Side-chain swaps in a minibinder against coatomer subunit zeta

This site on coatomer subunit zeta, from Protostomia, poses a mixed chemical problem. A binder has to pair with an exposed strand edge, cover hydrophobic helix faces and accommodate the charged groups beside them. The candidate here is a 72-residue minibinder. All structures and outcomes below are computed from a structural model, so they are plausible but untested by experiment.

Target sequence: MPAVREPTLYAIKAILILDSDGKRILAKYYDNTFPTLKAQLDFEKKLFSKTNKTSYAEITLFEGANCVHRSSSDIFFYVIGDANENELILMSALTCLHDSISHILRGNIEKKPLMDNLDLVFLAVDELCDGGIILECDSTALASRVGFKSEDMSISEQTMSQALQAAKEQLKMSLLRG

Starting binder sequence: DDDDDDEKKKLAAAAIEILRRDWSRRTGKSNDSVFSLDDDGDVSLSVDSSSSSEEEKKLIVQILRLLRAALS

Folding the sequences together gives this model.
């Protein structure tokens, strides 16, 4: 009898968001398949070169990993799983990630809006997946939890201004030493 | 002017350094690979799975918000 492929508890090896030049905007690696930053950047460069020509979701087996990916405008999204992982589970995670970020950016998935909201994008990736375990498959629910968590992590304008002023003072001290 | 853009990049770099030091004090971890800022002022975020505490997530969010303010 053919064996039914069972999903592993730890389905996701990495989540990547790259720009139109293949440069990292955000990367989260959940295992040590690529144990150094250099190994990660080399993998990302090769993967981008292989996958950057399609805008709709695609599945690519690459360097022993099952890579589901898509782009929207100039932003490239990747969900990386084990080569034996169920592609439909990875695709569901990719769709949830992409659509939740679309909700957050009000449909404007472009580099500048994404970079301006990188805090929310980080929270979306974090709410989607923890330790390689997919935590959410509903993009609306994901976006809502990101919004709630973002408000829970609010900092005051006074605190932000104080941190900027401290940075200005440190920069002035560096110039005086120079 | 062009001087204003250079000052924003320098301010962002100083802010990152301050927050890296604070991160290291709070967590006992190096954060050299967590944030990077290229010559164009583009930030990249690299987060490993072992940094999942709520305090660490809050600090990452605070750093990203400071960078946005510094570069705006």
């Amino acid at each position: 009898m053919p064996a039914v492929r069972e999903p592993t508890l730890y389905a996701i090896k990495a989540i990547l968001i790259l720009d139109s030049d293949g440069k990292r905007i955000l990367a989260k690696y959940y295992d040590n398949t690529f144990p150094t930053l250099k190994a990660q950047l080399d993998f990302e460069k090769k993967l981008f070169s292989k996958t950057n020509k399609t805008s709709y979701a695609e599945i690519t087996l690459f360097e022993g990993a099952n890579c589901v990916h898509r782009s929207s405008s100039d932003i490239f999204f990747y969900v990386i799983g084990d080569a034996n992982e169920n592609e439909l589970i990875l695709m569901s995670a990719l769709t949830c990630l992409h659509d939740s970020i679309s909700h957050i950016l009000r449909g404007n998935i472009e580099k500048k809006p994404l970079m301006d909201n990188l805090d929310l994008v980080f929270l979306a990736v974090d709410e989607l997946c923890d330790g390689g375990i997919i935590l959410e498959c509903d993009s609306t629910a994901l976006a809502s939890r990101v919004g709630f968590k973002s408000e829970d992590m609010s900092i005051s304008e006074q605190t932000m201004s104080q941190a900027l002023q401290a940075a200005k003072e440190q920069l002035k001290m560096s110039l005086l030493r120079g | 002017d062009d001087d204003d853009d250079d000052e924003k990049k320098k301010l962002a770099a100083a802010a990152i350094e301050i927050l890296r030091r604070d991160w290291s004090r709070r967590t006992g971890k190096s954060n050299d690979s967590v944030f990077s800022l290229d010559d164009d002022g583009d930030v990249s975020l690299s987060v490993d799975s072992s940094s999942s505490s709520e305090e660490e997530k809050k600090l990452i969010v605070q750093i990203l918000r400071l960078l946005r303010a510094a570069l705006s």

At the start, the binder's second strand pairs with target Ile25 and Ala27 through Leu45 and Val47. Its first helix lies along the target helix bearing Leu164 and Ala167. Its second helix covers target Phe122 and offers basic side chains to target Asp119 and Asp126. Every swap is in the binder and is made on the best design so far.

Trial 1, L64M, comes out behind the starting design in the prediction. Methionine meets target Leu118 and Asp119 from the second helix just as leucine does, so the contacts do not explain the loss. Leucine stays.

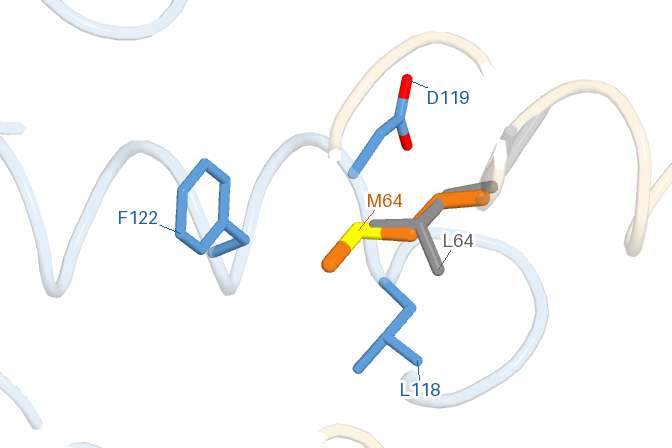
L64M beside target Leu118, Asp119 and Phe122, with the old side chain gray, the new one orange and target residues blue. Throughout, dashed lines are the polar contacts of just the one model drawn; the text goes by what most predictions agree on, which may be fewer bonds.

Trial 2 makes S52G, and the modelled interaction is about unchanged. Neither serine nor glycine holds a steady target contact from this binder loop, which fits the flat result. The swap is not kept.

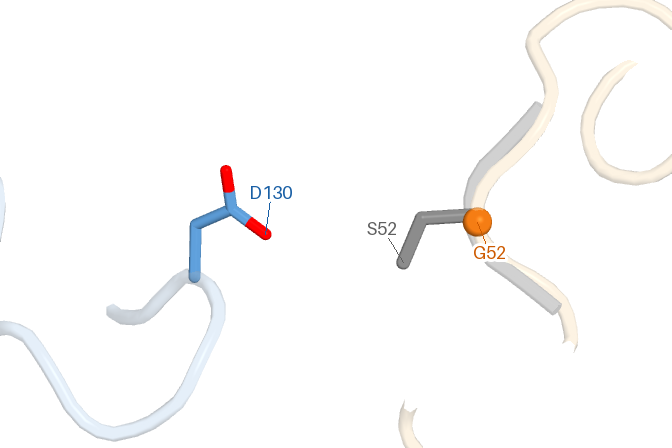
S52G, shown with target Asp130.

With V47I in trial 3, the modelled interaction gets stronger. This strand residue keeps its backbone hydrogen bond to target Ala27 and still rests against Lys28 and Phe122, while binder Leu64 now also reaches Phe122. Isoleucine adds a carbon and retains the beta branching that suits a strand, so it probably fills the space around that ring better. V47I is carried forward.

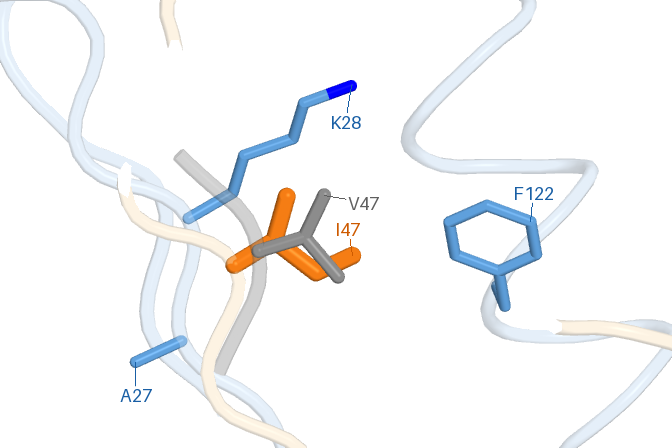
V47I among target Ala27, Lys28 and Phe122.

Trial 4, A70F, falls far behind in the prediction. Alanine, late in the second helix, only grazes target Leu164, whereas phenylalanine lies against Leu164 and Ala167. Binder Ile18 gains target Gln170, but binder Ala14 loses Ala167, Leu19 loses Ala163, and Asp38 loses its salt bridge to target Lys23. The ring may crowd the first helix out of its place.

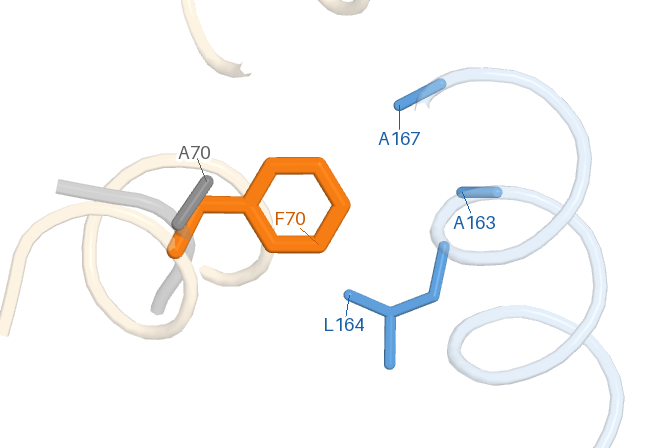
A70F next to target Ala163, Leu164 and Ala167.

Trial 5 combines D48S/K57R/Q62S and comes out ahead in the prediction. In the binder loop, Ser48 gives up aspartate's hydrogen bond to target Gln40. In the second helix, Arg57 keeps lysine's contact with target Phe122 and salt bridge to Asp126 and adds Met153, while Ser62 largely withdraws from target Ile155. Binder Val43 also gains target Leu118, and binder Ser52 hydrogen-bonds to Lys28. No single swap can take the credit, and all three are kept.

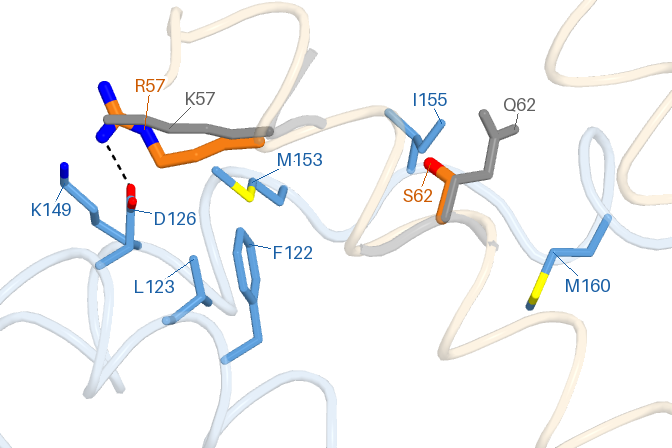
K57R and Q62S with target Phe122, Asp126, Met153 and Ile155.

In trial 6, I18V/S46N/S48V makes the modelled interaction much weaker. Binder residue 18 shifts from target Ala166 and Ala167 to Ala163 and Ala166. Binder Asn46 loses serine's hydrogen bond to target Arg24, Val48 has no steady partner, and nearby Ser44 parts from target Ile25. Both helix and strand are disturbed, so the cause cannot be singled out.

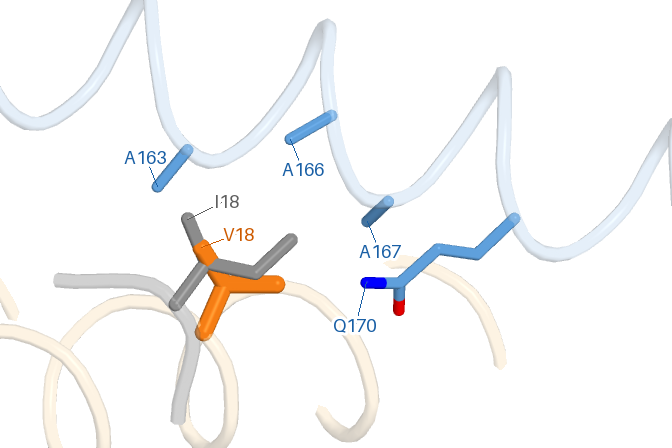
I18V facing target Ala163, Ala166 and Ala167.

Trial 7 tries L66H, which the prediction puts far behind. Leucine lightly brushes target Met160, Ala163 and Leu164. Histidine sits more closely against Met160, Ser161 and Leu164, but binder Leu11, Ala14 and Ile18 lose their contacts with target Leu164, Ala167 and Ala166, respectively. A polar ring seems to unsettle the hydrophobic junction where both binder helices meet the target.

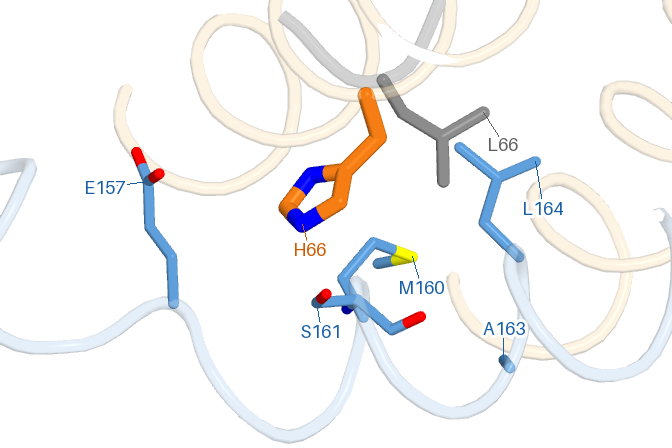
L66H near target Met160, Ser161 and Leu164.

L11I, in trial 8, comes out about level in the prediction. Leucine in the first helix spans target Leu164, Ala167, Lys168 and Leu171, while isoleucine retains only Lys168. The full reach of leucine therefore appears dispensable, though the swap brings no gain and is dropped.

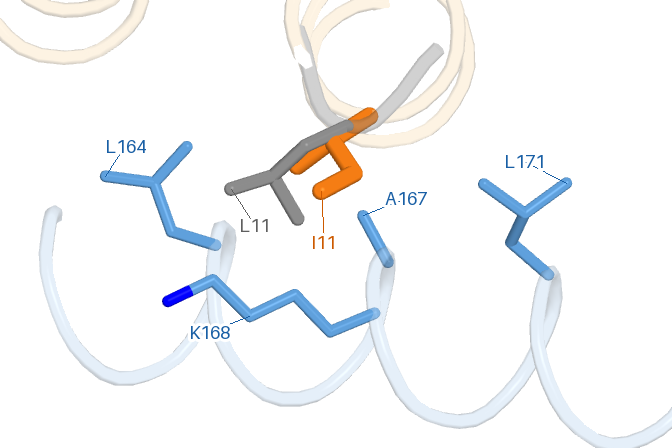
L11I alongside target Leu164, Ala167, Lys168 and Leu171.

Trial 9 makes L11A/R65F/R68L and lands far behind in the prediction. The binder can no longer be placed reliably, so its new contacts are unknown. Before the swaps, binder Arg65 and Arg68 both form salt bridges to target Asp119, with Arg65 hydrogen-bonding to Ser150 and Met153 and Arg68 to the Asp116 backbone. Hydrophobic side chains cannot supply these bonds, a likely cost, although shortening Leu11 may contribute.

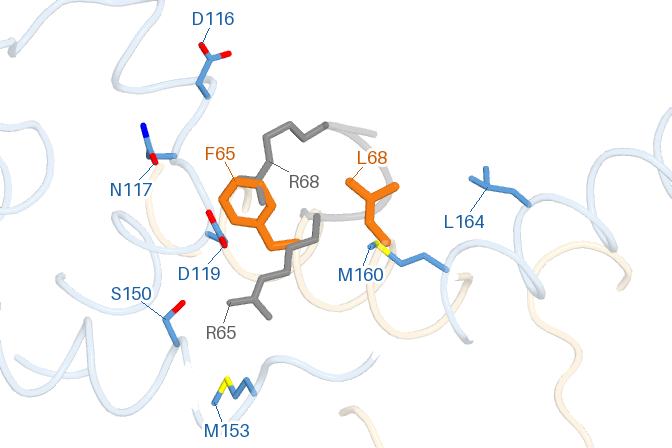
R65F and R68L laid onto the earlier design's pose, with target Asp116, Asp119, Ser150 and Met153.

In trial 10, S46G strengthens the modelled interaction. Serine on the binder strand touches and hydrogen-bonds to target Arg24, whereas glycine scarcely reaches Arg24 or Ala27. Binder Ser50 also loses target Tyr30. These losses do not explain the gain, though the strand may settle more easily without a side chain here. S46G joins the best design so far.

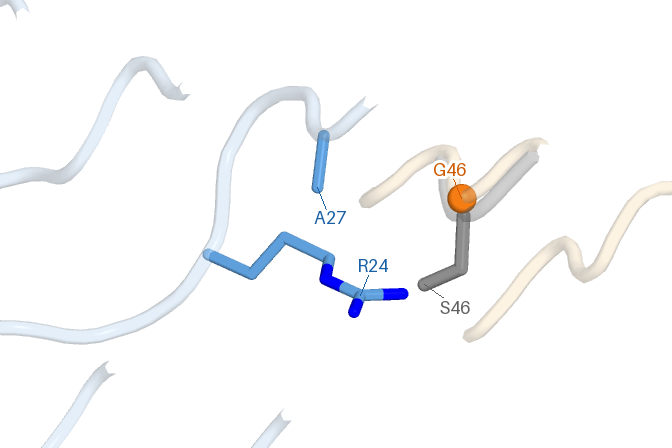
S46G opposite target Arg24 and Ala27.

Trial 11, S44T, leaves the modelled interaction much weaker. Serine on the same strand contacts target Arg24 and Ile25, but threonine keeps only Arg24. Binder Leu64 loses target Phe122, and binder Asp38 gains a salt bridge to target Lys111 while approaching the like-charged Asp19. Threonine usually suits strands, so its extra methyl probably lacks room at this spot.

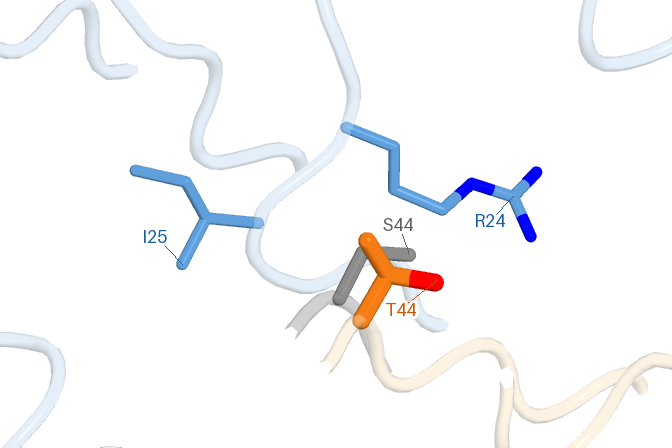
S44T beside target Arg24 and Ile25.

Trial 12 tests G46N, and it comes out behind in the prediction. Asparagine restores a hydrogen bond to target Arg24, yet binder Ser44 loses target Ile25 and binder Ser52 loses its bond to Asp126. As with serine, a side chain that engages Arg24 apparently costs more than it returns. Glycine stays.

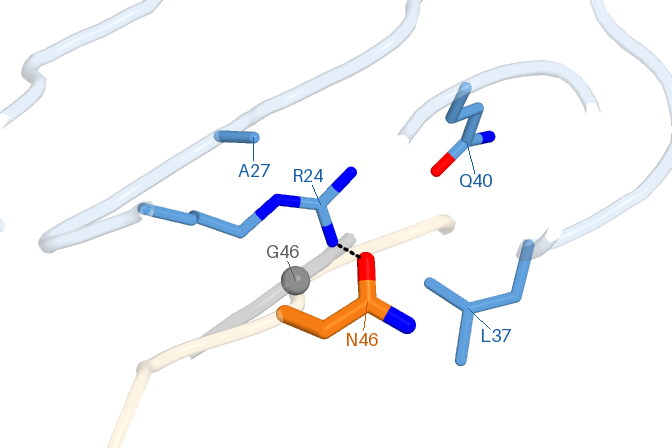
G46N with target Arg24, Ala27, Leu37 and Gln40.

After L64A in trial 13, the modelled interaction is about the same. Alanine still touches target Leu118 and Asp119 but falls short of Phe122. New contacts from binder Leu19 to target Thr159 and from binder Asp42 to Lys111 may compensate. Bulk seems optional at this position, and Leu64 is retained.

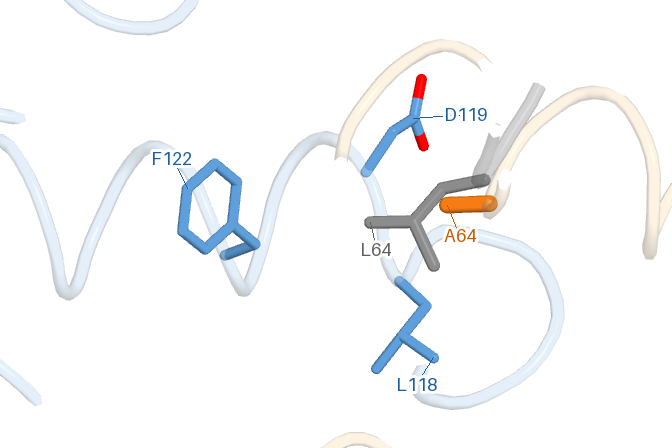
L64A near target Leu118, Asp119 and Phe122.

Trial 14, L45F, trails far behind in the prediction. Phenylalanine preserves leucine's backbone bonds to target Ile25 and Ala27 and its contacts with Leu26 and Phe122. Binder Ser49 gains a backbone bond to target Tyr29, while Ser44 loses target Ile25. Such modest changes hardly account for so large a drop; the ring may simply be too bulky.

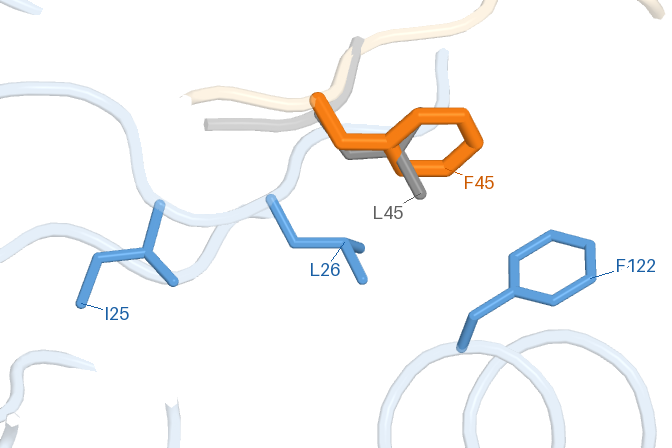
L45F among target Ile25, Leu26 and Phe122.

In trial 15, R68H makes little difference to the prediction. Histidine stays against target Asp116 and hydrogen-bonds to it, but lacks arginine's salt bridge to Asp119. That bridge looks expendable, at least while binder Arg65 is present. The swap is not adopted.

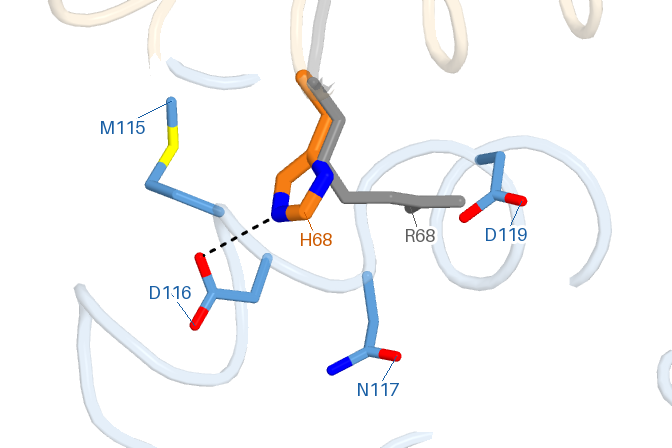
R68H next to target Asp116 and Asp119.

Trial 16 joins A14V/I18T/L66D, and the modelled interaction gets far weaker. Binder Val14 only skims target Ala167, Thr18 moves from target Ala166 and Ala167 to Ala163, and Leu11 loses target Leu164 and Ala167. Binder Asp66 hydrogen-bonds to the target Ser161 backbone but puts a charge against Met160 and Leu164. Added polarity on this hydrophobic face is a plausible cause, though no swap is isolated.

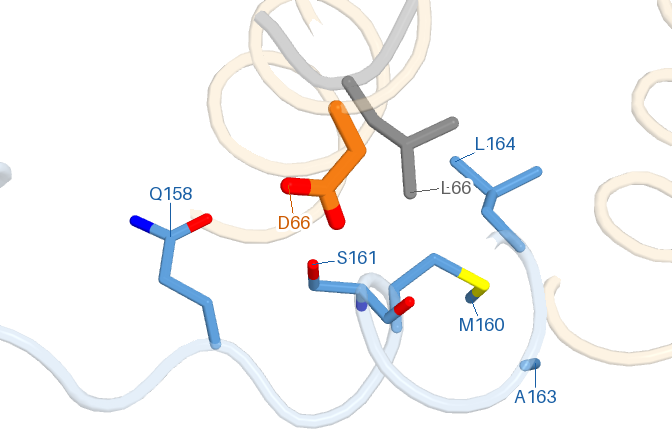
L66D facing target Met160, Ser161 and Leu164.

With L11I/I60W/R65E, trial 17 comes out far behind in the prediction. The model finds no trustworthy placement for this variant. Glutamate reverses the charge that paired with target Asp119, and tryptophan adds bulk where binder Ile60 rested on target Phe122. L11I alone was neutral earlier, so suspicion falls on the other two swaps without separating them.

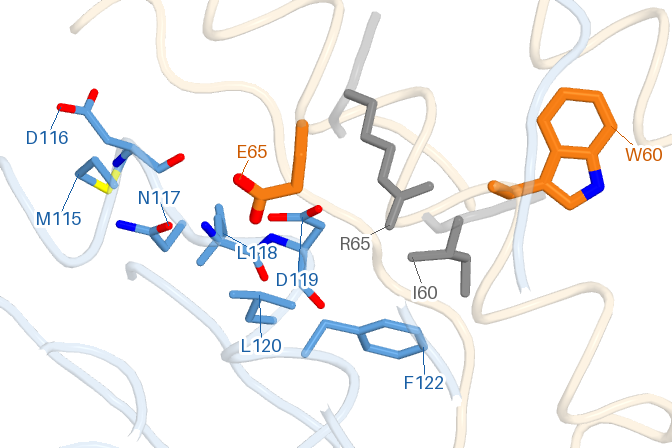
R65E and I60W laid onto the earlier design's pose, with target Leu118, Asp119 and Phe122.

Trial 18, S44D/K58R/L64I, weakens the modelled interaction. Binder Asp44 keeps target Arg24 but loses Ile25. Binder Arg58 keeps target Met153 and adds a salt bridge and backbone bond to Asp152, which also ends up near the like-charged binder Glu54. Ile64 retains leucine's partners, while binder Ser51 loses its bond to target Asp130. The new salt bridge evidently does not offset the combined costs, and the set is discarded.

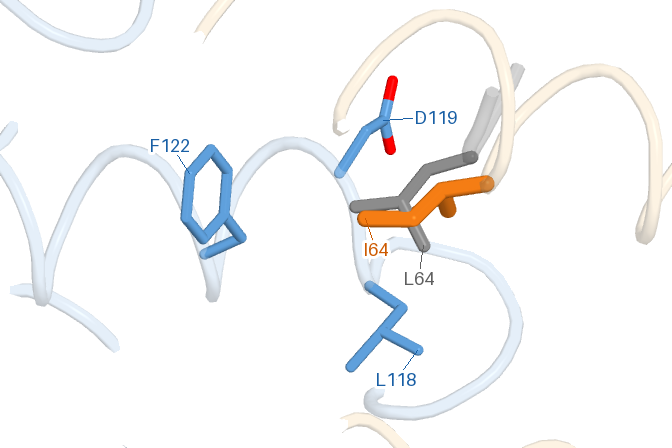
L64I beside target Leu118, Asp119 and Phe122.

The best design overall is the one from trial 10, carrying S46G/V47I/D48S/K57R/Q62S. It comes out far ahead of the start in the prediction, and its interface is modelled with confidence.

Final binder sequence: DDDDDDEKKKLAAAAIEILRRDWSRRTGKSNDSVFSLDDDGDVSLGISSSSSSEEERKLIVSILRLLRAALS

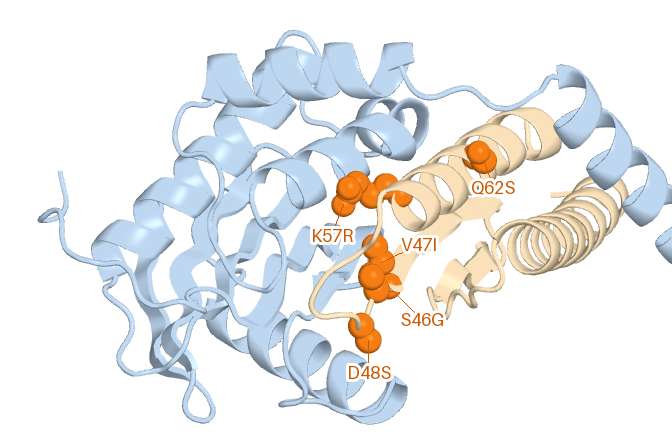
The whole final complex, with the target pale blue, the binder pale orange and side chains that differ from the start as orange spheres.

The predictions favor a binder strand that pairs backbone to backbone with target Ile25, Ala27 and Tyr29. Along it they prefer serine at 44, leucine at 45, glycine at 46 and isoleucine at 47. Binder Leu45 and Ile47 join Ile60 and Val61 in an aliphatic cluster around target Phe122, and the serine-rich loop after the strand hydrogen-bonds to target Gln40, Asp126, Asp130 and Gly131.

Beside that cluster, the favored design meets target Asp119 with Arg65 and target Asp126 with Arg57, although neither position is tested alone. It covers the target helix from Met160 to Ala167 with small or aliphatic residues at binder positions 11, 14, 18 and 66. Isoleucine at 11, alanine at 64 and histidine at 68 are each tolerated without gain.

The predictions argue against phenylalanine at binder position 45 or 70, threonine at 44, asparagine at 46, methionine at 64, polar residues at 66 and combinations that remove Arg65. Throughout, they favor keeping the strand and both helices seated together over adding a local contact that displaces its neighbors.